User: How can a binder grip a site where aromatic side chains, including tryptophan and tyrosine, lie beside charged lysine and glutamate? The target is a DNA (cytosine-5-)-methyltransferase from Eubacteriales, possibly just one domain of it.

Target: MLVAENVRGFDKLEKNAELFKVFLKNFYNAWGLEARETIKPISVKYVKEKGGNPYLRFDYEMYGKKEWLHVTGSGTWY

Starting nanobody: QVKLQESGGGLVQPGGSLRLSCASSVPVSGLHFMGWYRQAPGKQRELVAGIFKSGSTAYADSVKGRFTISRDDAKNTVFLQMNSLTTEDTAVYYCNAHWFIDGEGTEYWGQGTQVTVSS

Structure prediction before any mutation:
Amino acid sequence: MLVAENVRGFDKLEKNAELFKVFLKNFYNAWGLEARETIKPISVKYVKEKGGNPYLRFDYEMYGKKEWLHVTGSGTWY
Amino acid sequence: QVKLQESGGGLVQPGGSLRLSCASSVPVSGLHFMGWYRQAPGKQRELVAGIFKSGSTAYADSVKGRFTISRDDAKNTVFLQMNSLTTEDTAVYYCNAHWFIDGEGTEYWGQGTQVTVSS
């Protein structure tokens, strides 16, 4: 079980904290049992690029490999 | 509905090679993760190799650089090259994929292909 509040950068999300909590629960549950046990969150931060929609950048490890993804305002990720 | 079709299994002698293919009904370039798992009789299913959307790859320690996973976006196919096979590699090999569309994540499995390593 992953705890969103323990992820580095969570305390700076302010209004986006609930978005990240929901995302992290859904992300963890999207994986099978073996895969989910290898997930290690690294950090999260809010990103707003000029001309683009804002997103949360989530960095993590899975199977010992560093990966990242973007969480949209609707809670999907890519 | 995502459909995964494995092929390339068979009987091979120790020290031999096989190449498994997993064809996807959807673009593999959009998958967050695609991997090969295996299950030998009496054992739990285990990850063999996986490839992330980023292109990063992960391998079980037991296949120690003998196996190589790759992705061909033009063919919508993921491959597992298996070299230096031993009898301990005998198992049913399953293709697995994770696909997320608009917040609806789904895990998909192929039906499996038998790999038998025997003298």
């Amino acid at each position: 079980m992953l705890v969103a509040e323990n992820v580095r950068g969570f305390d700076k999300l302010e209004k986006n904290a609930e978005l990240f909590k929901v995302f992290l629960k859904n992300f963890y549950n999207a994986w099978g049992l073996e895969a989910r046990e290898t997930i290690k969150p690294i950090s999260v931060k809010y990103v707003k690029e000029k001309g683009g929609n804002p997103y949360l950048r989530f960095d993590y490890e899975m199977y010992g490999k560093k990966e990242w993804l973007h969480v949209t305002g609707s809670g999907t990720w890519y | 509905q995502v459909k995964l079709q494995e092929s390339g299994g068979g009987l091979v002698q120790p020290g031999g090679s096989l190449r498994l293919s997993c064809a996807s009904s959807v673009p593999v370039s959009g998958l967050h993760f695609m991997g090969w798992y295996r299950q030998a009789p009496g054992k739990q299913r285990e990850l063999v190799a996986g490839i992330f959307k980023s292109g990063s790859t992960a391998y079980a320690d037991s296949v120690k650089g003998r196996f190589t996973i790759s992705r061909d976006d033009a063919k919508n196919t993921v491959f597992l090259q298996m070299n230096s096979l031993t009898t301990e590699d005998t198992a049913v090999y399953y293709c697995n994929a994770h696909w997320f569309i608009d917040g609806e994540g789904t895990e998909y499995w192929g039906q499996g292909t038998q790999v038998t390593v025997s003298s």

Expert: It has to cover the nonpolar surfaces while leaving polar groups with partners or water. Every structure and effect discussed here is predicted, and none comes from measurement. Numbering is sequential along each chain and follows no antibody scheme. Each variant is compared with the parent, the best design so far.

User: Binder Phe52, in CDR2, rests against target Met62 and Glu67. Will Phe52→Tyr let the binder engage more strongly?

Expert: No, far less strongly, by prediction. No reliable binding arrangement emerges, so a poorly tolerated hydroxyl is only a guess.

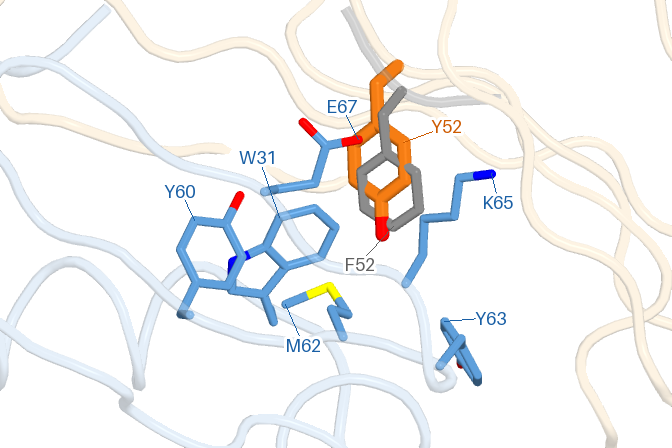
Phe52→Tyr, with the old side chain gray, the new one orange, and target residues including Met62 and Glu67 blue. Each close-up shows one of several predicted models, with close polar atoms joined by dashes; the text goes by what most predictions agree on, which may be fewer bonds.

User: Binder Phe33, in CDR1, lies against target Trp31 and Tyr63. Would Phe33→Val make the binder better?

Expert: Probably not; it looks worse, and its placement is uncertain. Valine may be too short to span the two target rings.

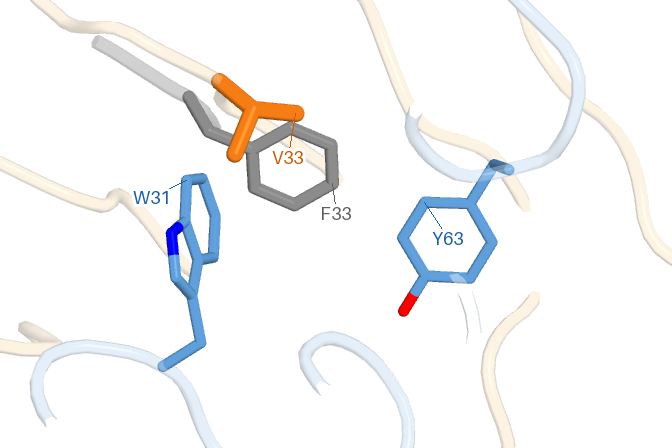
Phe33→Val beside target Trp31 and Tyr63.

User: Binder Ala58, in CDR2, touches target Lys65. Explain briefly how Ala58→Pro changes binding.

Expert: It boosts predicted binding, and this variant becomes the parent. Proline meets target Tyr63 as well as Lys65, and binder Ser56 also settles against that lysine. The ring probably adds nonpolar surface while steadying the backbone.

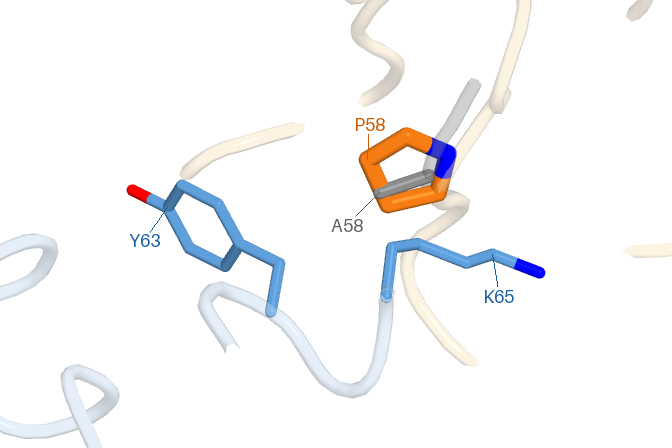
Ala58→Pro beside target Tyr63 and Lys65.

User: In the binder's CDR3, Gly103 grazes target Thr76 and Trp77, and Gly105 grazes target Ala30 and Trp77. What do Gly103→Asp and Gly105→Leu do to affinity?

Expert: They are expected to reduce it sharply. The complex cannot be modelled with confidence; perhaps the loop needs glycine's smallness or flexibility at one or both positions.

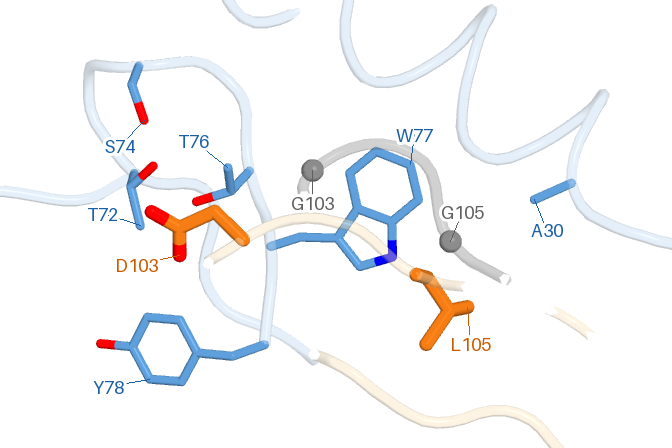
Gly103→Asp and Gly105→Leu, laid onto the parent's pose near target Ala30, Thr76 and Trp77.

User: Also in CDR3, binder Phe100 contacts target Trp31 and Trp77, while binder Asp102 skims target Thr76. Characterise the effect of Phe100→His with Asp102→Gly.

Expert: Favourable: modelled binding improves, and both swaps carry forward. Histidine keeps only target Trp77, and glycine still skims target Thr76. These contacts do not explain the gain, and neither swap can be credited alone.

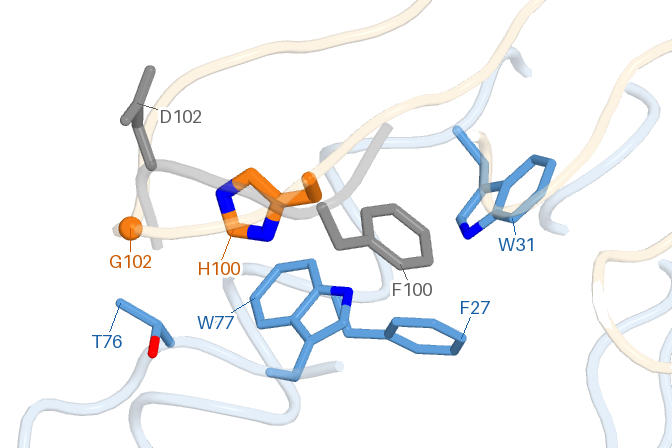
Phe100→His and Asp102→Gly near target Trp31, Thr76 and Trp77.

User: Binder Glu107, in CDR3, brushes target Ala30 and Gly32. Will Glu107→Asn strengthen engagement?

Expert: No, predicted strength is about the same, so the parent stays. Asparagine brushes those residues and target Trp31, while binder His100 loses its packing with target Trp77. The charge at this fringe position seems to matter little.

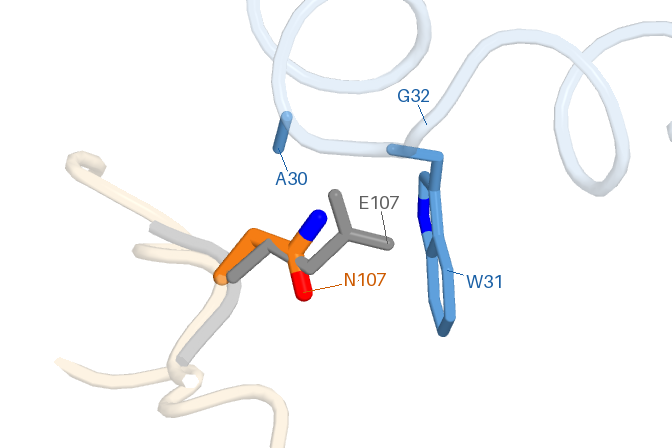
Glu107→Asn near target Ala30, Trp31 and Gly32.

User: Binder Phe52 now touches target Met62, Lys65 and Glu67, and binder Pro58 touches target Tyr63 and Lys65. Would Phe52→Leu with Pro58→Phe be an improvement?

Expert: Probably not; it looks worse. Leucine keeps the same partners, but the new phenylalanine misses target Lys65. Hydrogen bonds from binder His32 to target Tyr60 and binder Ser56 to target Glu67 disappear, suggesting that the reshaped CDR2 sits less well.

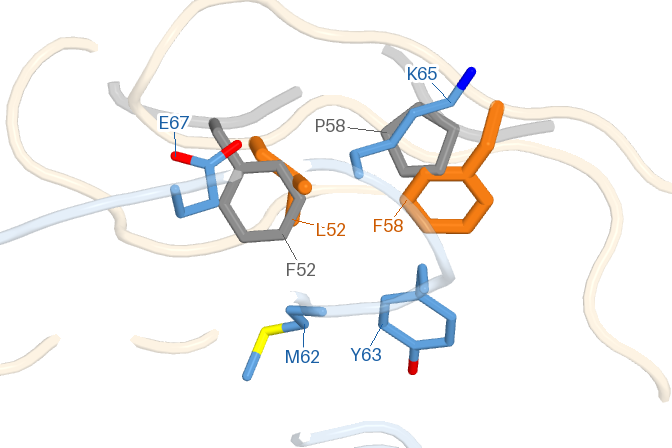
Phe52→Leu and Pro58→Phe beside target Met62, Tyr63, Lys65 and Glu67.

User: Binder Ser54, in CDR2, hydrogen-bonds to target Glu67. How does Ser54→His change binding?

Expert: It erodes predicted binding. Histidine keeps the bond and reaches target Trp68, but binder Phe52 loses target Lys65. The larger side chain may nudge its neighbours out of place.

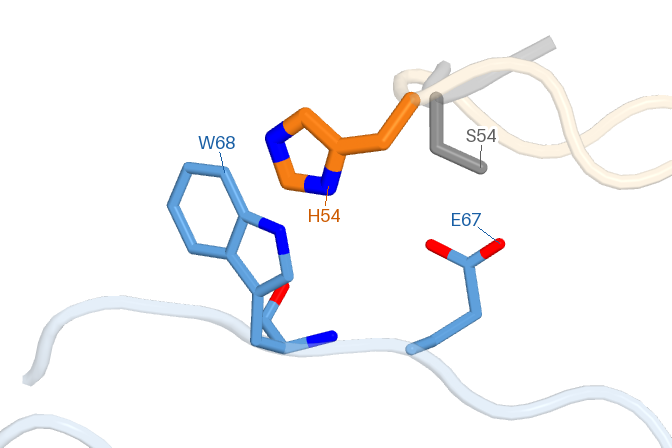
Ser54→His beside target Glu67 and Trp68.

User: Binder Ser56 touches target Lys65 and hydrogen-bonds to target Glu67; binder His98, in CDR3, rests on target Trp31. What do Ser56→Thr and His98→Gly do to affinity?

Expert: They greatly reduce computed affinity. The binder shifts, with threonine against target Tyr63 and glycine scarcely reaching target Tyr78. Binder His32 loses its bond to target Tyr60, and binder Phe52 leaves target Lys65. Removing a ring, adding a branch, or both may unseat it.

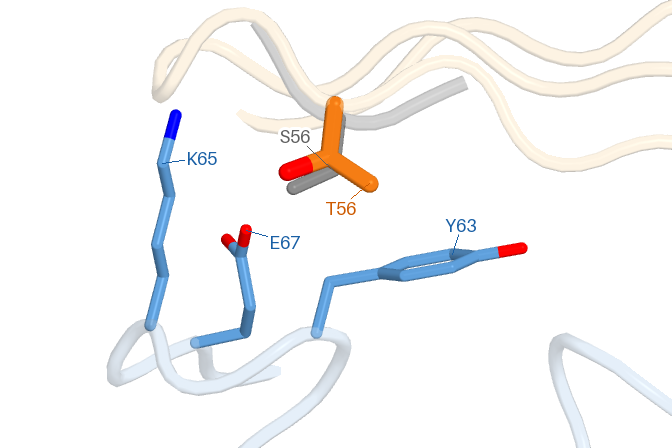
Ser56→Thr near target Tyr63, Lys65 and Glu67, with the old binder laid onto the new pose.

User: Binder His98 and His100 lie against target Trp31 and Trp77, respectively. Characterise the effect of His98→Tyr with His100→Phe.

Expert: Favourable: predicted binding improves, making this the parent. Tyrosine keeps target Trp31 and hydrogen-bonds to the backbone of target Gly32, while phenylalanine covers target Ala30, Trp31 and Trp77. Together these gains seem to outweigh binder His32 losing its contacts with target Trp31 and Tyr60.

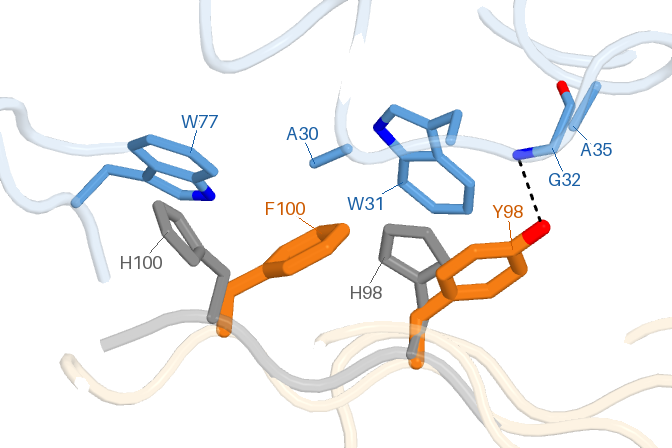
His98→Tyr and His100→Phe beside target Ala30, Trp31, Gly32 and Trp77.

User: Binder Pro58 meets target Tyr63 and Lys65, and binder Tyr98 engages target Trp31 and Gly32. Will Pro58→Ala with Tyr98→Gln make the binder hold on more strongly?

Expert: No, much less strongly in the model. Alanine keeps only target Lys65, which binder Ser56 no longer touches. Glutamine contacts target Trp31 and bonds to the backbone of target Ala30. A salt bridge appears between binder Arg45 and target Glu34, but apparently cannot make up for the missing rings.

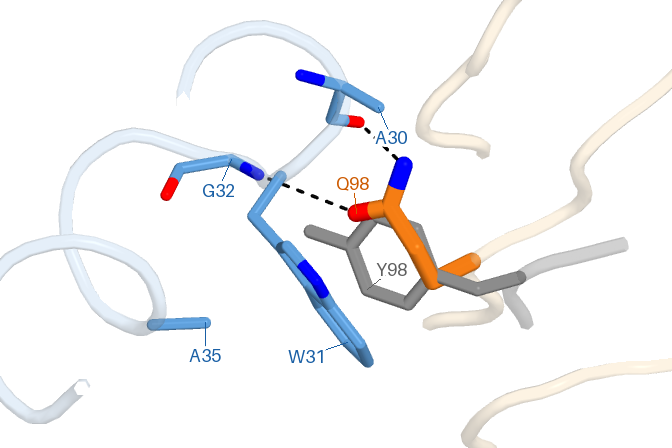
Tyr98→Gln beside target Ala30, Trp31 and Gly32.

User: Binder Thr57, in CDR2, hardly reaches target Lys65, while neighbouring Pro58 rests on it and target Tyr63. Would Thr57→Arg with Pro58→Thr make the binder better?

Expert: Probably not; it looks far worse. Arginine's backbone bonds to target Lys65, and threonine keeps proline's partners while bonding to the backbone of target Tyr63. Binder Phe52 gains target Tyr63, but binder Ser56 loses target Lys65. The contacts do not explain so large a drop; lost rigidity or added positive charge near the lysine might.

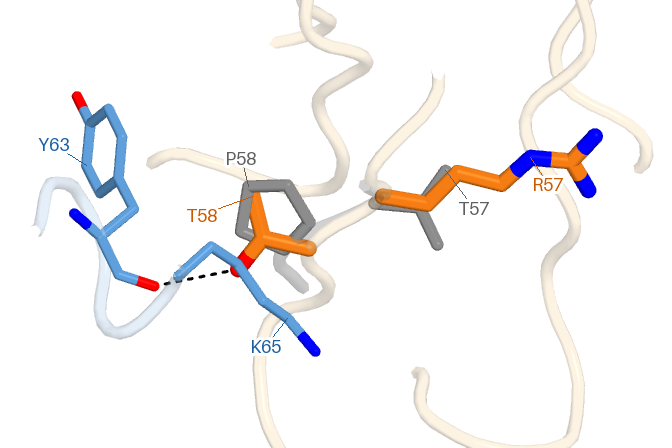
Thr57→Arg and Pro58→Thr beside target Tyr63 and Lys65.

User: Binder Phe100 covers target Ala30, Trp31 and Trp77. Explain how Phe100→His alone changes binding.

Expert: It erodes modelled binding. Histidine retains only target Trp77, although binder Arg45 gains a salt bridge to target Glu34. The less polar phenylalanine probably suits this patch better. The earlier gain with histidine may therefore have come from Asp102→Gly, though that parent was different.

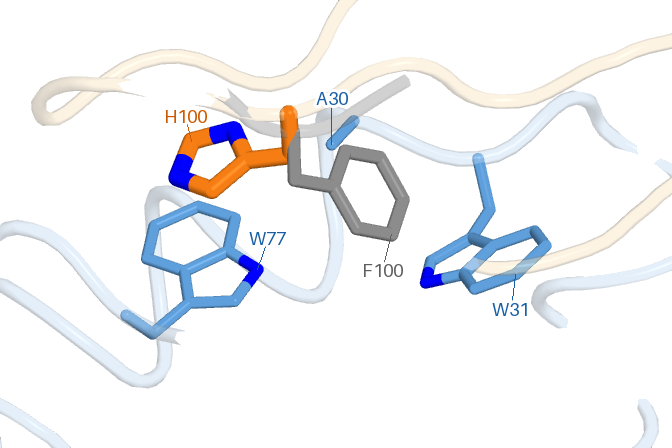
Phe100→His beside target Ala30, Trp31 and Trp77.

User: Binder Phe100 covers that same patch, and binder Phe33 spans target Trp31 and Tyr63. What do Phe33→Trp and Phe100→Leu do to affinity?

Expert: They reduce predicted affinity steeply. Tryptophan keeps both partners, but leucine reaches only target Trp77. Binder His32 regains target Trp31 and Tyr60, and binder Tyr98 adds target Ala30. Crowding by tryptophan or thinner coverage by leucine could outweigh those additions.

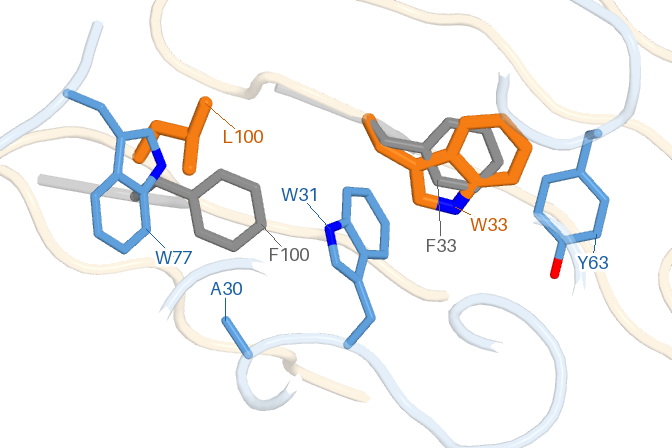
Phe33→Trp and Phe100→Leu near target Ala30, Trp31, Tyr63 and Trp77.

User: Binder Phe33 touches target Trp31 and Tyr63, and binder Ser56 engages target Lys65 and Glu67. Characterise Phe33→Gly with Ser56→Lys.

Expert: Unfavourable: computed binding suffers badly, and no dependable placement is found. Glycine may leave a hollow beside the target rings, and lysine may not fit where serine does.

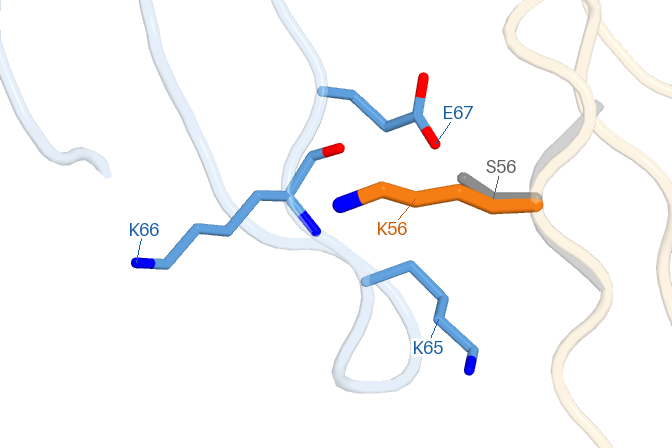
Ser56→Lys, laid onto the parent's pose near target Lys65, Lys66 and Glu67.

User: Binder Thr57 grazes target Lys65, and binder Pro58 sits against target Tyr63 and Lys65. Will Thr57→Asn with Pro58→Ala give stronger engagement?

Expert: No, it is predicted to be far weaker. Asparagine's backbone bonds to target Lys65, but alanine only brushes proline's partners. Losing proline is a plausible cause, given its earlier benefit alone, though asparagine may contribute.

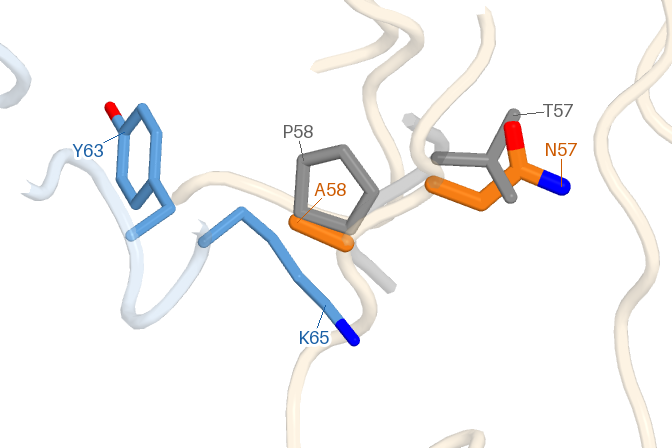
Thr57→Asn and Pro58→Ala beside target Tyr63 and Lys65.

User: Binder Phe52 and Ser56 both contact target Lys65 and Glu67, and the phenylalanine also meets target Met62. Would Phe52→Pro with Ser56→Asp improve the binder?

Expert: Probably not; it looks much worse, with no trustworthy model of the complex. Proline may distort CDR2, and aspartate could repel target Glu67.

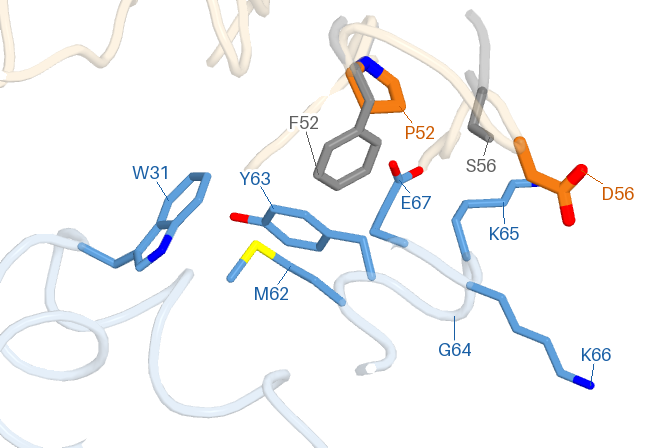
Phe52→Pro and Ser56→Asp, laid onto the parent's pose near target Met62, Lys65 and Glu67.

User: Binder Phe33 rests on target Trp31 and Tyr63, while binder Thr106, in CDR3, has no consistent target partner. How do Phe33→Gln and Thr106→Ile change binding?

Expert: They severely erode predicted binding, leaving the binder's position unresolved. A polar amide probably replaces the aromatic ring poorly, although isoleucine's share cannot be separated out.

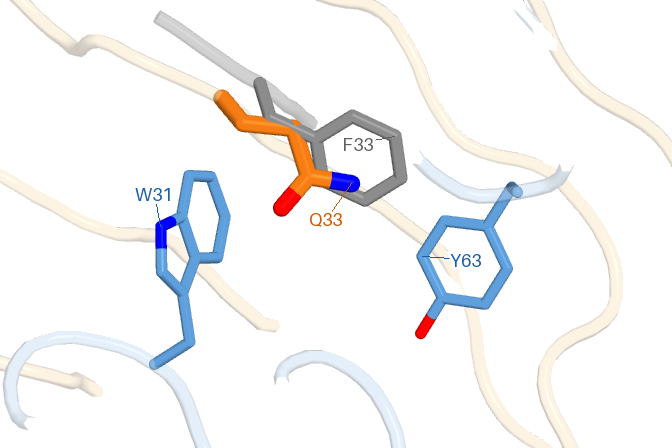
Phe33→Gln beside target Trp31 and Tyr63.

User: Which design comes out best, and what does this target want?

Expert: The best carries Ala58→Pro, His98→Tyr and Asp102→Gly, with Phe100 restored. It is predicted to be far better than the start, with moderate confidence in its interface.

Final sequence: QVKLQESGGGLVQPGGSLRLSCASSVPVSGLHFMGWYRQAPGKQRELVAGIFKSGSTPYADSVKGRFTISRDDAKNTVFLQMNSLTTEDTAVYYCNAYWFIGGEGTEYWGQGTQVTVSS

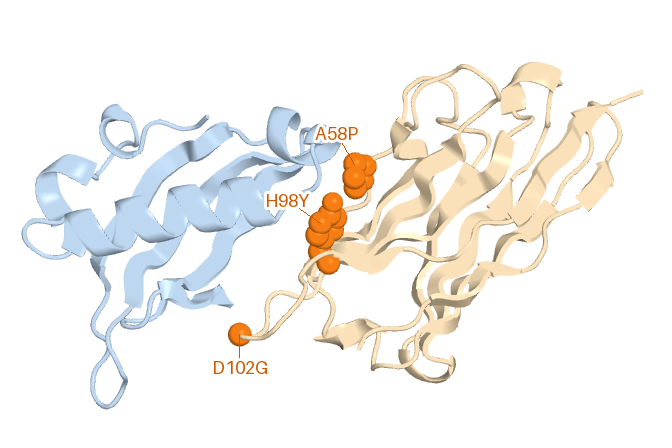
The whole final complex, with the target pale blue, the binder pale orange, and side chains that differ from the start as orange spheres.

The predictions favour rings against the target's aromatic surface. Binder Phe33 spans target Trp31 and Tyr63, binder Phe100 covers target Ala30, Trp31 and Trp77, and binder Tyr98 lies on target Trp31 while bonding to the backbone of target Gly32. In the binder's framework, Tyr37 hydrogen-bonds to target Tyr63 and Leu47 rests against it, though no variant tests either.

In CDR2, they favour binder Phe52 across target Met62, Lys65 and Glu67, rigid Pro58 against target Tyr63 and Lys65, and small hydroxyl donors, binder Ser54 and Ser56, for target Glu67.

They argue against replacing the binder's interface phenylalanines, even with tyrosine at position 52, or putting histidine at position 54. Paired swaps also caution against losing binder Pro58, enlarging or charging Ser56, and replacing Gly103 and Gly105 together. Extra hydrogen bonds or salt bridges do not rescue predicted binding in variants that give up the favoured packing.